# Design review: a nanobody against a Streptomyces anti-sigma factor antagonist

Target, an anti-sigma factor antagonist from Streptomyces: MTQQGAPRREAPPPAAITPERFRADRSATPHACAYGVGGYTVVELHGEIDIVGRECVGLELDRATSPPAPSVVIDLTPTCFFDCSGLELVCRAYRRVRDRGGRLRVVCDSPLILRTLRVGGLLDVVCPVPTLADALRDD

Starting nanobody, numbered sequentially along the chain: EVQLVESGGGLVQPGRSLTLSCAASGFTIDDALMGWYRQAPGKQRELVAAILEEDTQYADSVKGRFTISRDNAKNSIYLQMNSLRPEDTALYYCAASDLLAYGRHYWGQGTQVTVSS

Backbone model:
Amino acid sequence: MTQQGAPRREAPPPAAITPERFRADRSATPHACAYGVGGYTVVELHGEIDIVGRECVGLELDRATSPPAPSVVIDLTPTCFFDCSGLELVCRAYRRVRDRGGRLRVVCDSPLILRTLRVGGLLDVVCPVPTLADALRDD
Amino acid sequence: EVQLVESGGGLVQPGRSLTLSCAASGFTIDDALMGWYRQAPGKQRELVAAILEEDTQYADSVKGRFTISRDNAKNSIYLQMNSLRPEDTALYYCAASDLLAYGRHYWGQGTQVTVSS
């Protein structure tokens, strides 16, 4: 399979091996899990959210943000690493929710991810809170 | 044309140290999320360490032994690897993520670290 678009070296094969405690599929490290609670669809982003995981995580986020007026929480608590691919995914989800008249909340307490959001221009846009309980709190 | 060039790998005995370097060209690292990944034979690549400004993150398996650092004046990052173990044997890659151009990544070709008696 050939990579699309870029002449630069994209990546060596992804690191699929994960510790058992992360519960990730052994052949695929980054993934997303979605479930409903409190009127929200919560999408947990697991593992290293980089170029390797972008497609499958993006499909889950697109699914969660497709209903009219979606209420979505992106939960980065189980995220081990988050780079410009993560910024792209969050930015896309934010715009889809906005365009559909919904609401988006983000859970994150990782200093590196928070700094990544700030440098990437999204911190003040998505205003993350430290816990899911905070994100689900009314209003 | 962005390039990341790793150096500093080699064969070392367990318990010894190595310093890896990654020199970047074609962009400045100042606002980039920089990192080191490694891939052992037959294994998938894993994040080892990452740095953005003053914030760092390490894989649990290397905490307390490895230190990532940056030198913006030399447009380079480093990985100081202390107390090396045979399980640290891998091809180590430098990686860069341009946080202002979402979705853009750059990778080096890798430098081999082999830890054996």
């Amino acid at each position: 399979m050939t990579q699309q678009g870029a002449p630069r070296r994209e990546a060596p094969p992804p690191a699929a091996i994960t510790p058992e405690r992360f519960r990730a599929d052994r052949s695929a490290t980054p993934h997303a899990c979605a479930y409903g609670v409190g009127g929200y669809t919560v999408v947990e982003l697991h593992g290293e959210i980089d170029i390797v995981g972008r497609e499958c995580v993006g499909l889950e986020l697109d699914r969660a943000t497709s209903p009219p007026a979606p209420s979505v929480v992106i939960d980065l608590t189980p995220t081990c690493f988050f780079d410009c691919s993560g910024l792209e995914l969050v930015c896309r989800a934010y715009r889809r929710v906005r365009d559909r008249g919904g609401r988006l909340r983000v859970v994150c307490d990782s200093p590196l991810i928070l700094r990544t959001l700030r440098v990437g221009g999204l911190l003040d846009v998505v205003c993350p809170v430290p816990t899911l309980a905070d994100a689900l709190r009314d209003d | 044309e962005v390039q990341l060039v790793e150096s500093g790998g080699g064969l070392v005995q367990p318990g010894r140290s190595l310093t890896l370097s990654c020199a970047a060209s074609g962009f400045t690292i100042d606002d980039a999320l920089m990192g080191w990944y490694r891939q052992a034979p037959g294994k998938q690549r894993e994040l080892v360490a990452a740095i953005l400004e003053e914030d760092t993150q390490y894989a649990d398996s290397v905490k307390g032994r490895f230190t990532i650092s940056r030198d913006n004046a030399k447009n380079s990052i480093y990985l100081q690897m202390n107390s090396l173990r045979p399980e640290d044997t891998a091809l180590y890659y430098c990686a860069a993520s341009d946080l202002l151009a979402y979705g853009r990544h750059y990778w080096g070709q890798g430098t081999q670290v082999t830890v054996s008696s």

All structures and binding effects described here were computed, and none was measured.

## The CDR3 contact at target D83

The first mutant carried H105Y, in CDR3. The original histidine lay against target I51, D83, C84 and S85 and made a hydrogen bond to D83. H105Y yielded a binder predicted to grip the target far less firmly than the starting design. The mutant could not be placed reliably on the target, so no contacts were available to explain the result, and the histidine stayed.

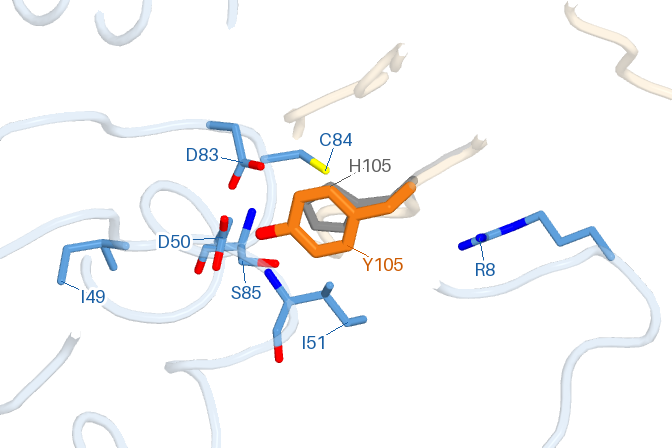
H105Y beside target I51, D83, C84 and S85, with the old side chain in gray, the new one in orange and target residues in blue. Only one of the repeated predictions is pictured each time, with dashes for its possible hydrogen bonds; some don't hold up in repeat predictions, and the text doesn't count them.

## CDR2, from target R115 to C80

D55Y replaced a CDR2 aspartate that touched target P111, L112 and R115 and formed a salt bridge with R115. Under D55Y, predicted affinity held about steady, and the starting design remained the best so far. The tyrosine touched the same residues without the salt bridge. The binder also shifted, breaking the salt bridges from its E53 to target R118 and from its E54 to target R115. Packing by the ring may have roughly offset the lost charge pairs.

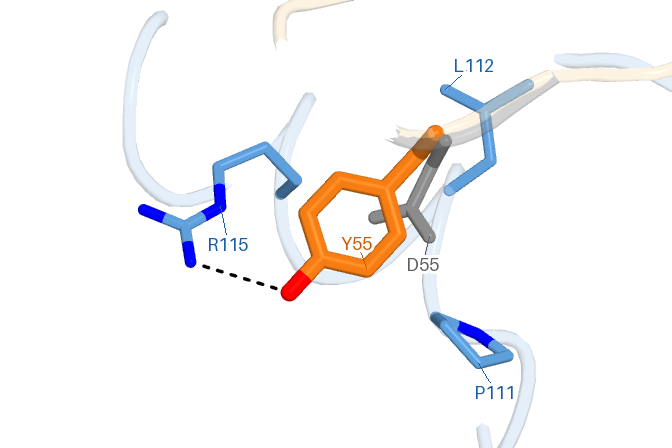
D55Y with target P111, L112 and R115.

E53Y changed a nearby glutamate, which rested against target R115 and paired with the charges of both R115 and R118. Predicted binding with E53Y worsened sharply, and the mutation was dropped. No dependable bound structure emerged. An acid at this position plausibly helped to hold CDR2 against the positively charged helix, which a neutral ring could not do in the same way.

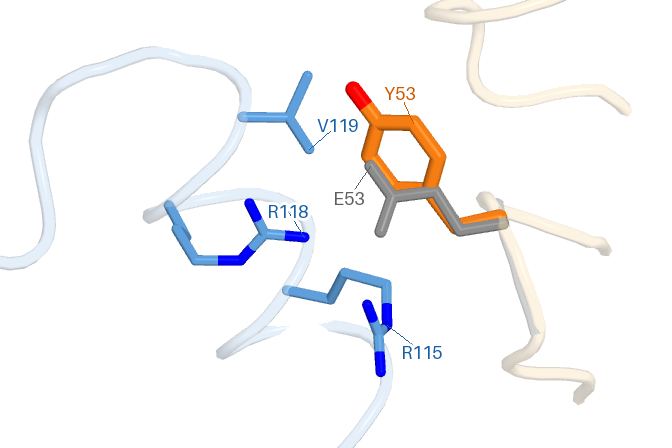
E53Y with target R115, R118 and V119.

Q57H altered a CDR2 glutamine that hydrogen-bonded to the backbone of target C80 and touched L112. Upon Q57H, the complex was predicted to form more readily, and this mutant became the best design so far. The histidine kept the C80 bond, added one to target E48 and packed against E48, C80 and F81. As the binder settled differently, its L47 gained packing with target E48, its L52 with L112 and its L100 with G120, while its D55 stopped packing against R115. A compact ring able both to pack and to hydrogen-bond probably suited these target loops, although the shift may also have contributed.

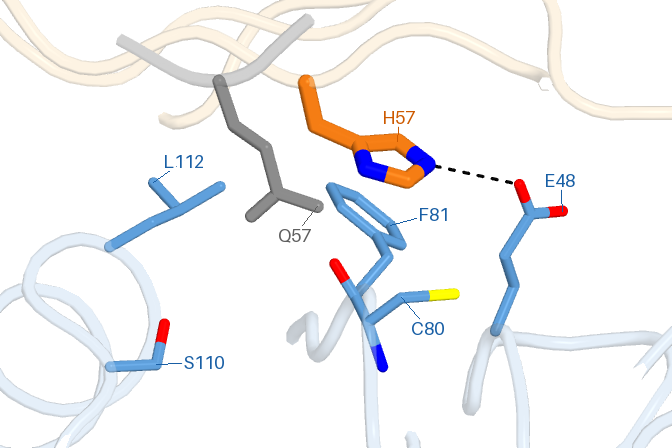
Q57H with target E48, C80, F81 and L112.

## The CDR3 tip and the target helix at C84

On the Q57H background, Y102N replaced a CDR3 tyrosine that lay across target L87, E88, C91, G120 and L122 and hydrogen-bonded to the G120 backbone. The resulting binder was predicted to hold the target less firmly than the best design so far. The asparagine found no lasting contact and the binder moved. Its D55 regained packing with target R115, but its S97 and G103 lost their hydrogen bonds to the target C84 backbone. A short amide apparently could not cover this largely nonpolar patch or steady the surrounding loop.

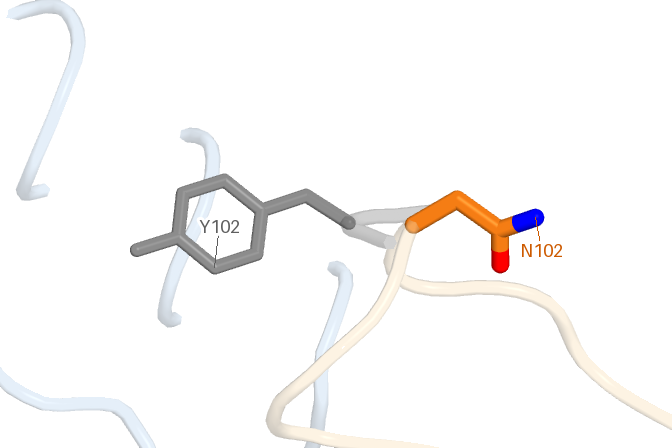
Close-up of Y102N in the binder's CDR3.

G103F put a side chain on the adjacent glycine, whose backbone hydrogen-bonded to the backbone of target C84. Under G103F, computed affinity went down. The phenylalanine reached target E88 and binder D55 again packed against target R115, but the backbone bond disappeared and binder Y102 lost touch with target C91. The added bulk probably kept the loop from sitting close to the helix.

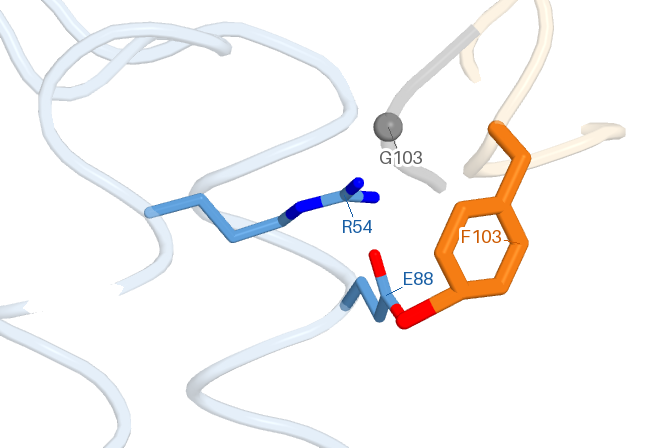
G103F with target R54 and E88.

G103I placed a branched aliphatic side chain on the same glycine, again at the backbone bond to target C84. Modelled binding with G103I worsened. The mutant's position on the target was uncertain, but the two substitutions together suggested that the loop needed glycine's small size or backbone freedom. The Q57H design remained the best so far.

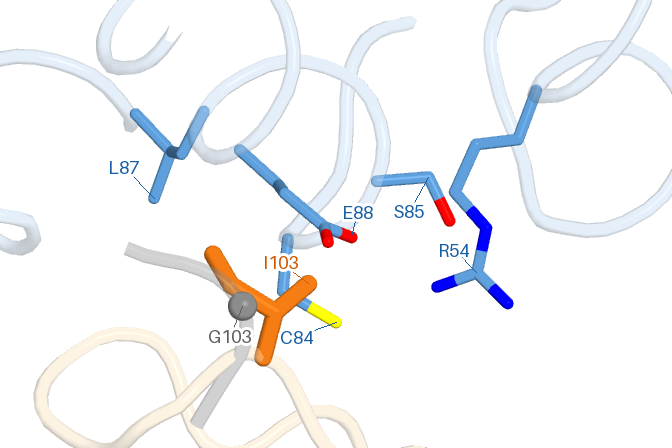
G103I with target R54, C84, S85, L87 and E88.

## The CDR2 rim and CDR3 residues 97 to 99

E54D shortened a CDR2 glutamate whose only contact was a salt bridge with target R115. Upon E54D, the complex was predicted to form about as readily, and the mutation was not kept. The aspartate made no persistent contact, which implied that this salt bridge had been worth little.

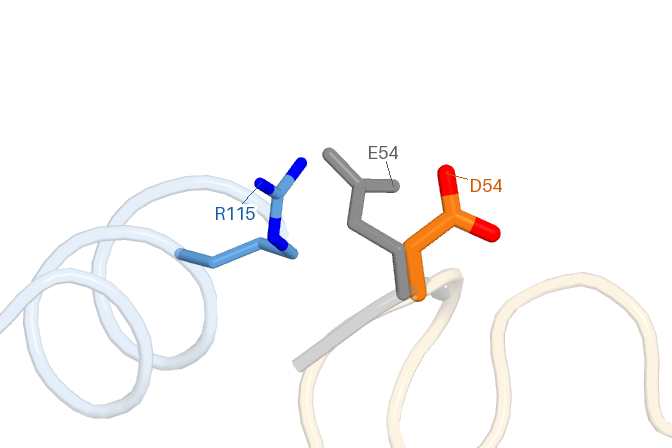
E54D with target R115.

S97E changed a CDR3 serine that sat against target C84 and hydrogen-bonded to its backbone. As a result of S97E, predicted affinity was reduced. The glutamate kept that bond but pressed against target D83, bringing two negative charges together. The binder shifted and lost the hydrogen bonds from its Y37 to target D50 and from its G103 to C84, along with the packing of its Y102 against L122. Charge repulsion and the longer side chain were both plausible causes.

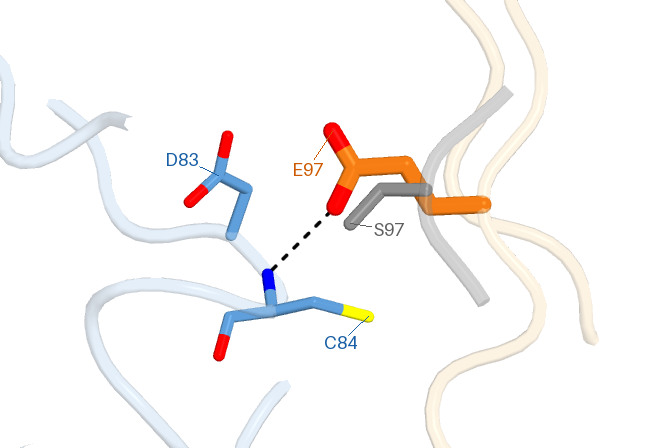
S97E with target D83 and C84.

L99Y enlarged a CDR3 leucine nestled among target C84, L87, T116 and V119. It yielded a binder expected to grip far less firmly than the best design so far. No trustworthy bound arrangement was found. The leucine seemed to fill a snug, mostly nonpolar space between two target helices, where a longer ring with a hydroxyl would fit poorly.

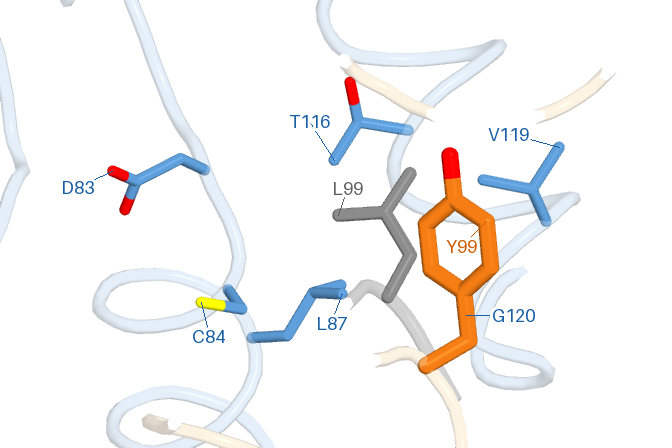
L99Y with target C84, L87, T116 and V119.

E54Y swapped the CDR2 glutamate bridging to target R115 for an aromatic residue. Under E54Y, computed affinity stayed about level. The tyrosine lay against R115 and hydrogen-bonded to it. Since aspartate had done as well with no stable contact, this position probably contributed little either way.

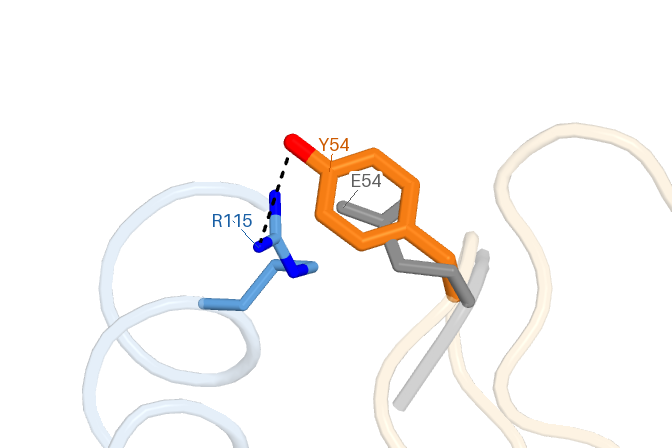
E54Y with target R115.

D98W replaced a CDR3 aspartate that only grazed target C84. Predicted binding with D98W worsened, leaving Q57H as the only mutation carried forward. The tryptophan also only grazed C84, so the contacts did not explain the decline. An effect on the shape of the loop was one possibility.

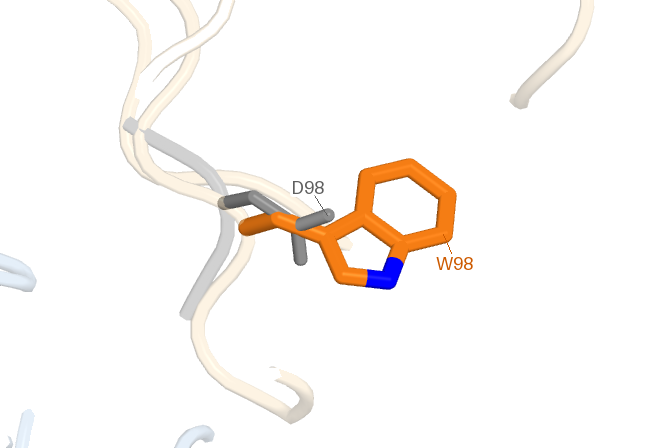
Close-up of D98W in the binder's CDR3.

## CDR2 along the target helix from P111 to T116

D55Y was next made on the Q57H design, where the aspartate touched target P111 and L112 and formed a salt bridge with R115. Upon D55Y, the modelled complex formed more readily, and Q57H+D55Y became the best design so far. The tyrosine gave up the salt bridge and packed against P111, L112 and R115, while binder L100 lost contact with target G120. A broad ring likely suited the proline, the leucine and the long arginine side chain. The same mutation had been neutral in the starting design, so Q57H may have positioned CDR2 to profit from it.

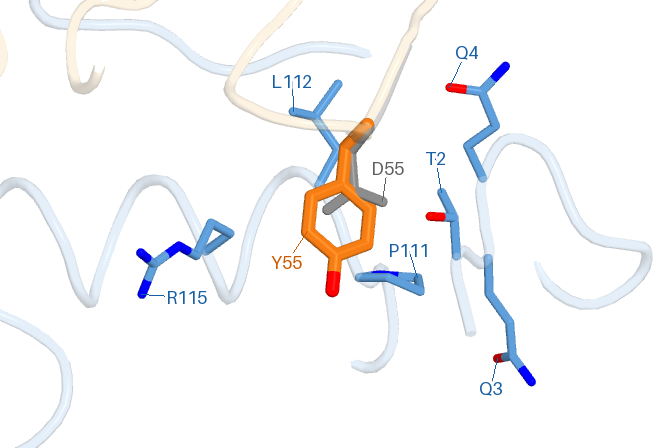
D55Y with target P111, L112 and R115, as well as T2, Q3 and Q4.

L52E put a charge in place of a CDR2 leucine that leaned on target L112, R115 and T116. As a result of L52E, much of the predicted affinity was lost. The mutant had no well-defined placement on the target. Although R115 offered an opposite charge nearby, burying a carboxylate and giving up the leucine's nonpolar packing probably cost more than a salt bridge could repay.

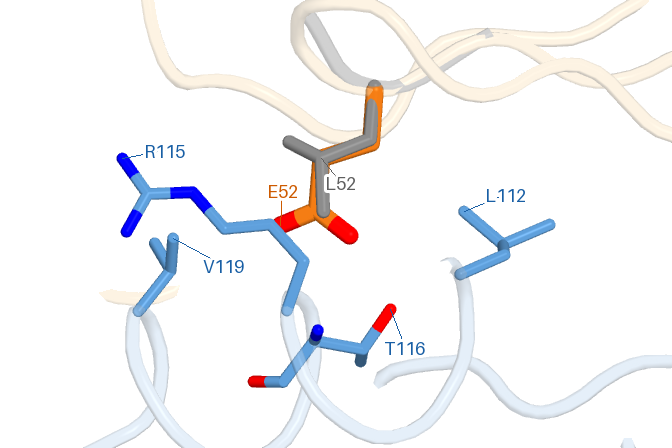
L52E with target L112, R115, T116 and V119.

E54G removed the side chain of a glutamate that, in the Q57H+D55Y design, had no consistent target contact. It yielded a binder predicted to grip about as firmly, and the glutamate was retained. The glycine made no lasting contact either, in keeping with a position at the rim of the interface.

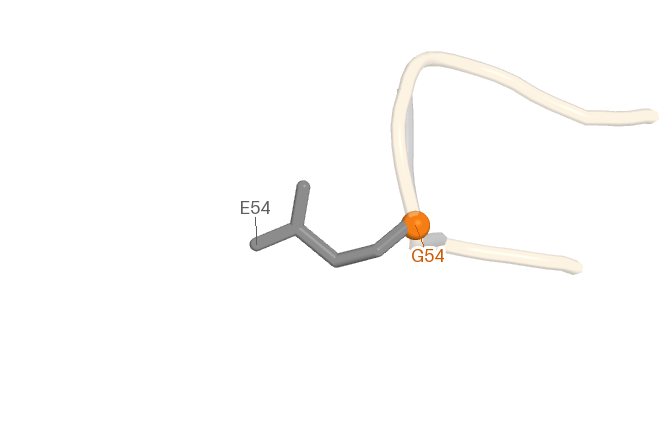
Close-up of E54G in the binder's CDR2.

## The target loops around D83 and E48

H105Y was then made on Q57H+D55Y, where the CDR3 histidine hydrogen-bonded to target D83 and touched C84. Under H105Y, predicted affinity went up greatly, making Q57H+D55Y+H105Y the best design so far. The tyrosine packed against target I51, D83 and C84 and formed hydrogen bonds to D83, S85 and the I51 backbone. Its longer reach apparently let it engage partners that the histidine missed in this design. The same mutation had fared far worse in the starting design, so the CDR2 changes may have seated the binder in a way that accommodated the ring. No mutant showed whether one or both were needed.

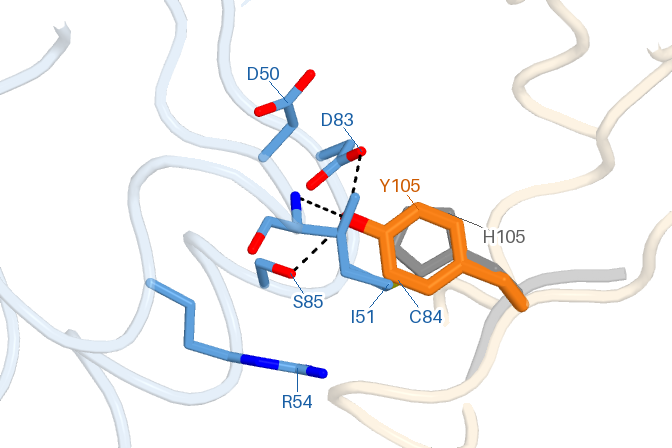
H105Y with target D50, I51, R54, D83, C84 and S85.

S97Y placed a ring at the CDR3 serine that still touched target C84 and hydrogen-bonded to its backbone. Computed binding with S97Y worsened relative to the best design so far. The tyrosine spread over target F81, D83 and C84 but lacked the backbone bond. Glutamate had kept that bond and also done worse, so the site seemed to favor a side chain that was both small and able to hydrogen-bond.

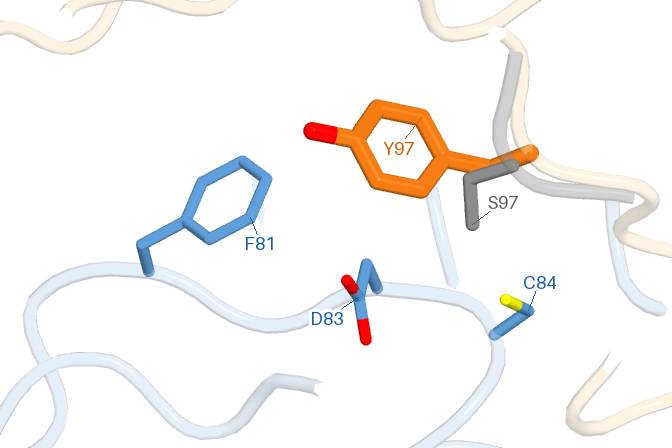
S97Y with target F81, D83 and C84.

H57R replaced the CDR2 histidine that packed against target E48, C80 and F81 and hydrogen-bonded to E48 and the C80 backbone. As a result of H57R, predicted affinity fell steeply. The arginine formed a salt bridge with E48 and kept the C80 bond and the F81 contact. It no longer packed against E48 or C80, however, and binder Y37 stopped packing against target D50. As with the original glutamine, a flexible chain seemed to fit less closely than the ring, though these modest contact changes did not fully explain so large a drop.

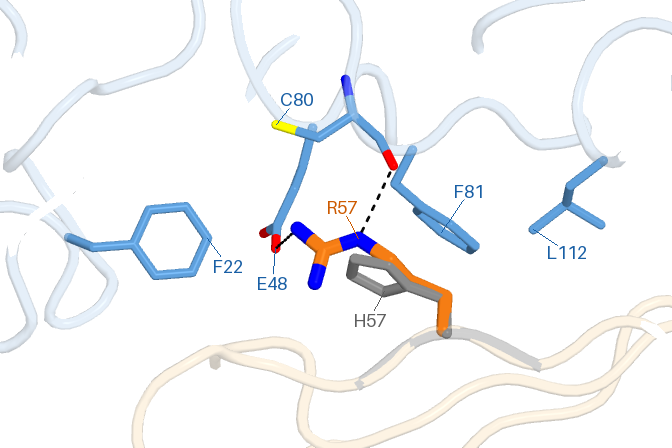
H57R with target F22, E48, C80, F81 and L112.

## The whole interface

The best design overall was Q57H+D55Y+H105Y. It was predicted to bind far better than the starting nanobody, and its interface was modelled with confidence.

Final sequence: EVQLVESGGGLVQPGRSLTLSCAASGFTIDDALMGWYRQAPGKQRELVAAILEEYTHYADSVKGRFTISRDNAKNSIYLQMNSLRPEDTALYYCAASDLLAYGRYYWGQGTQVTVSS

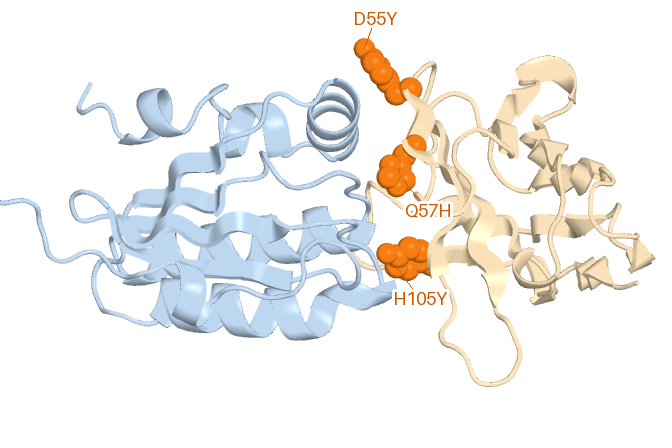
The final complex, with the target in pale blue, the binder in pale orange and the side chains of binder Y55, H57 and Y105 as orange spheres.

In CDR3, the predictions favored a close fit around target D83 and C84. That meant a leucine at binder position 99 between the target helices, a large aromatic at 102 over target L87, C91 and L122, a small hydrogen-bonding residue at 97 and glycine at 103. Tyrosine at 105, reaching target I51, D83 and S85, was favored once the CDR2 mutations were present.

In CDR2, they favored histidine at 57 against target E48, C80 and F81. Along the target's R115 helix they favored a nonpolar side chain at 52, an acid at 53 and, alongside H57, tyrosine at 55. Position 54 tolerated every replacement tried.

The predictions disfavored added bulk at binder positions 97, 98, 99 and 103, a short polar residue at 102, an acid at 52 or 97, tyrosine at 53 and arginine at 57, even with its new salt bridge. Both retained tyrosines helped only after other changes were in place, so a mutation rejected against this target may deserve another test once the binder's seating has changed.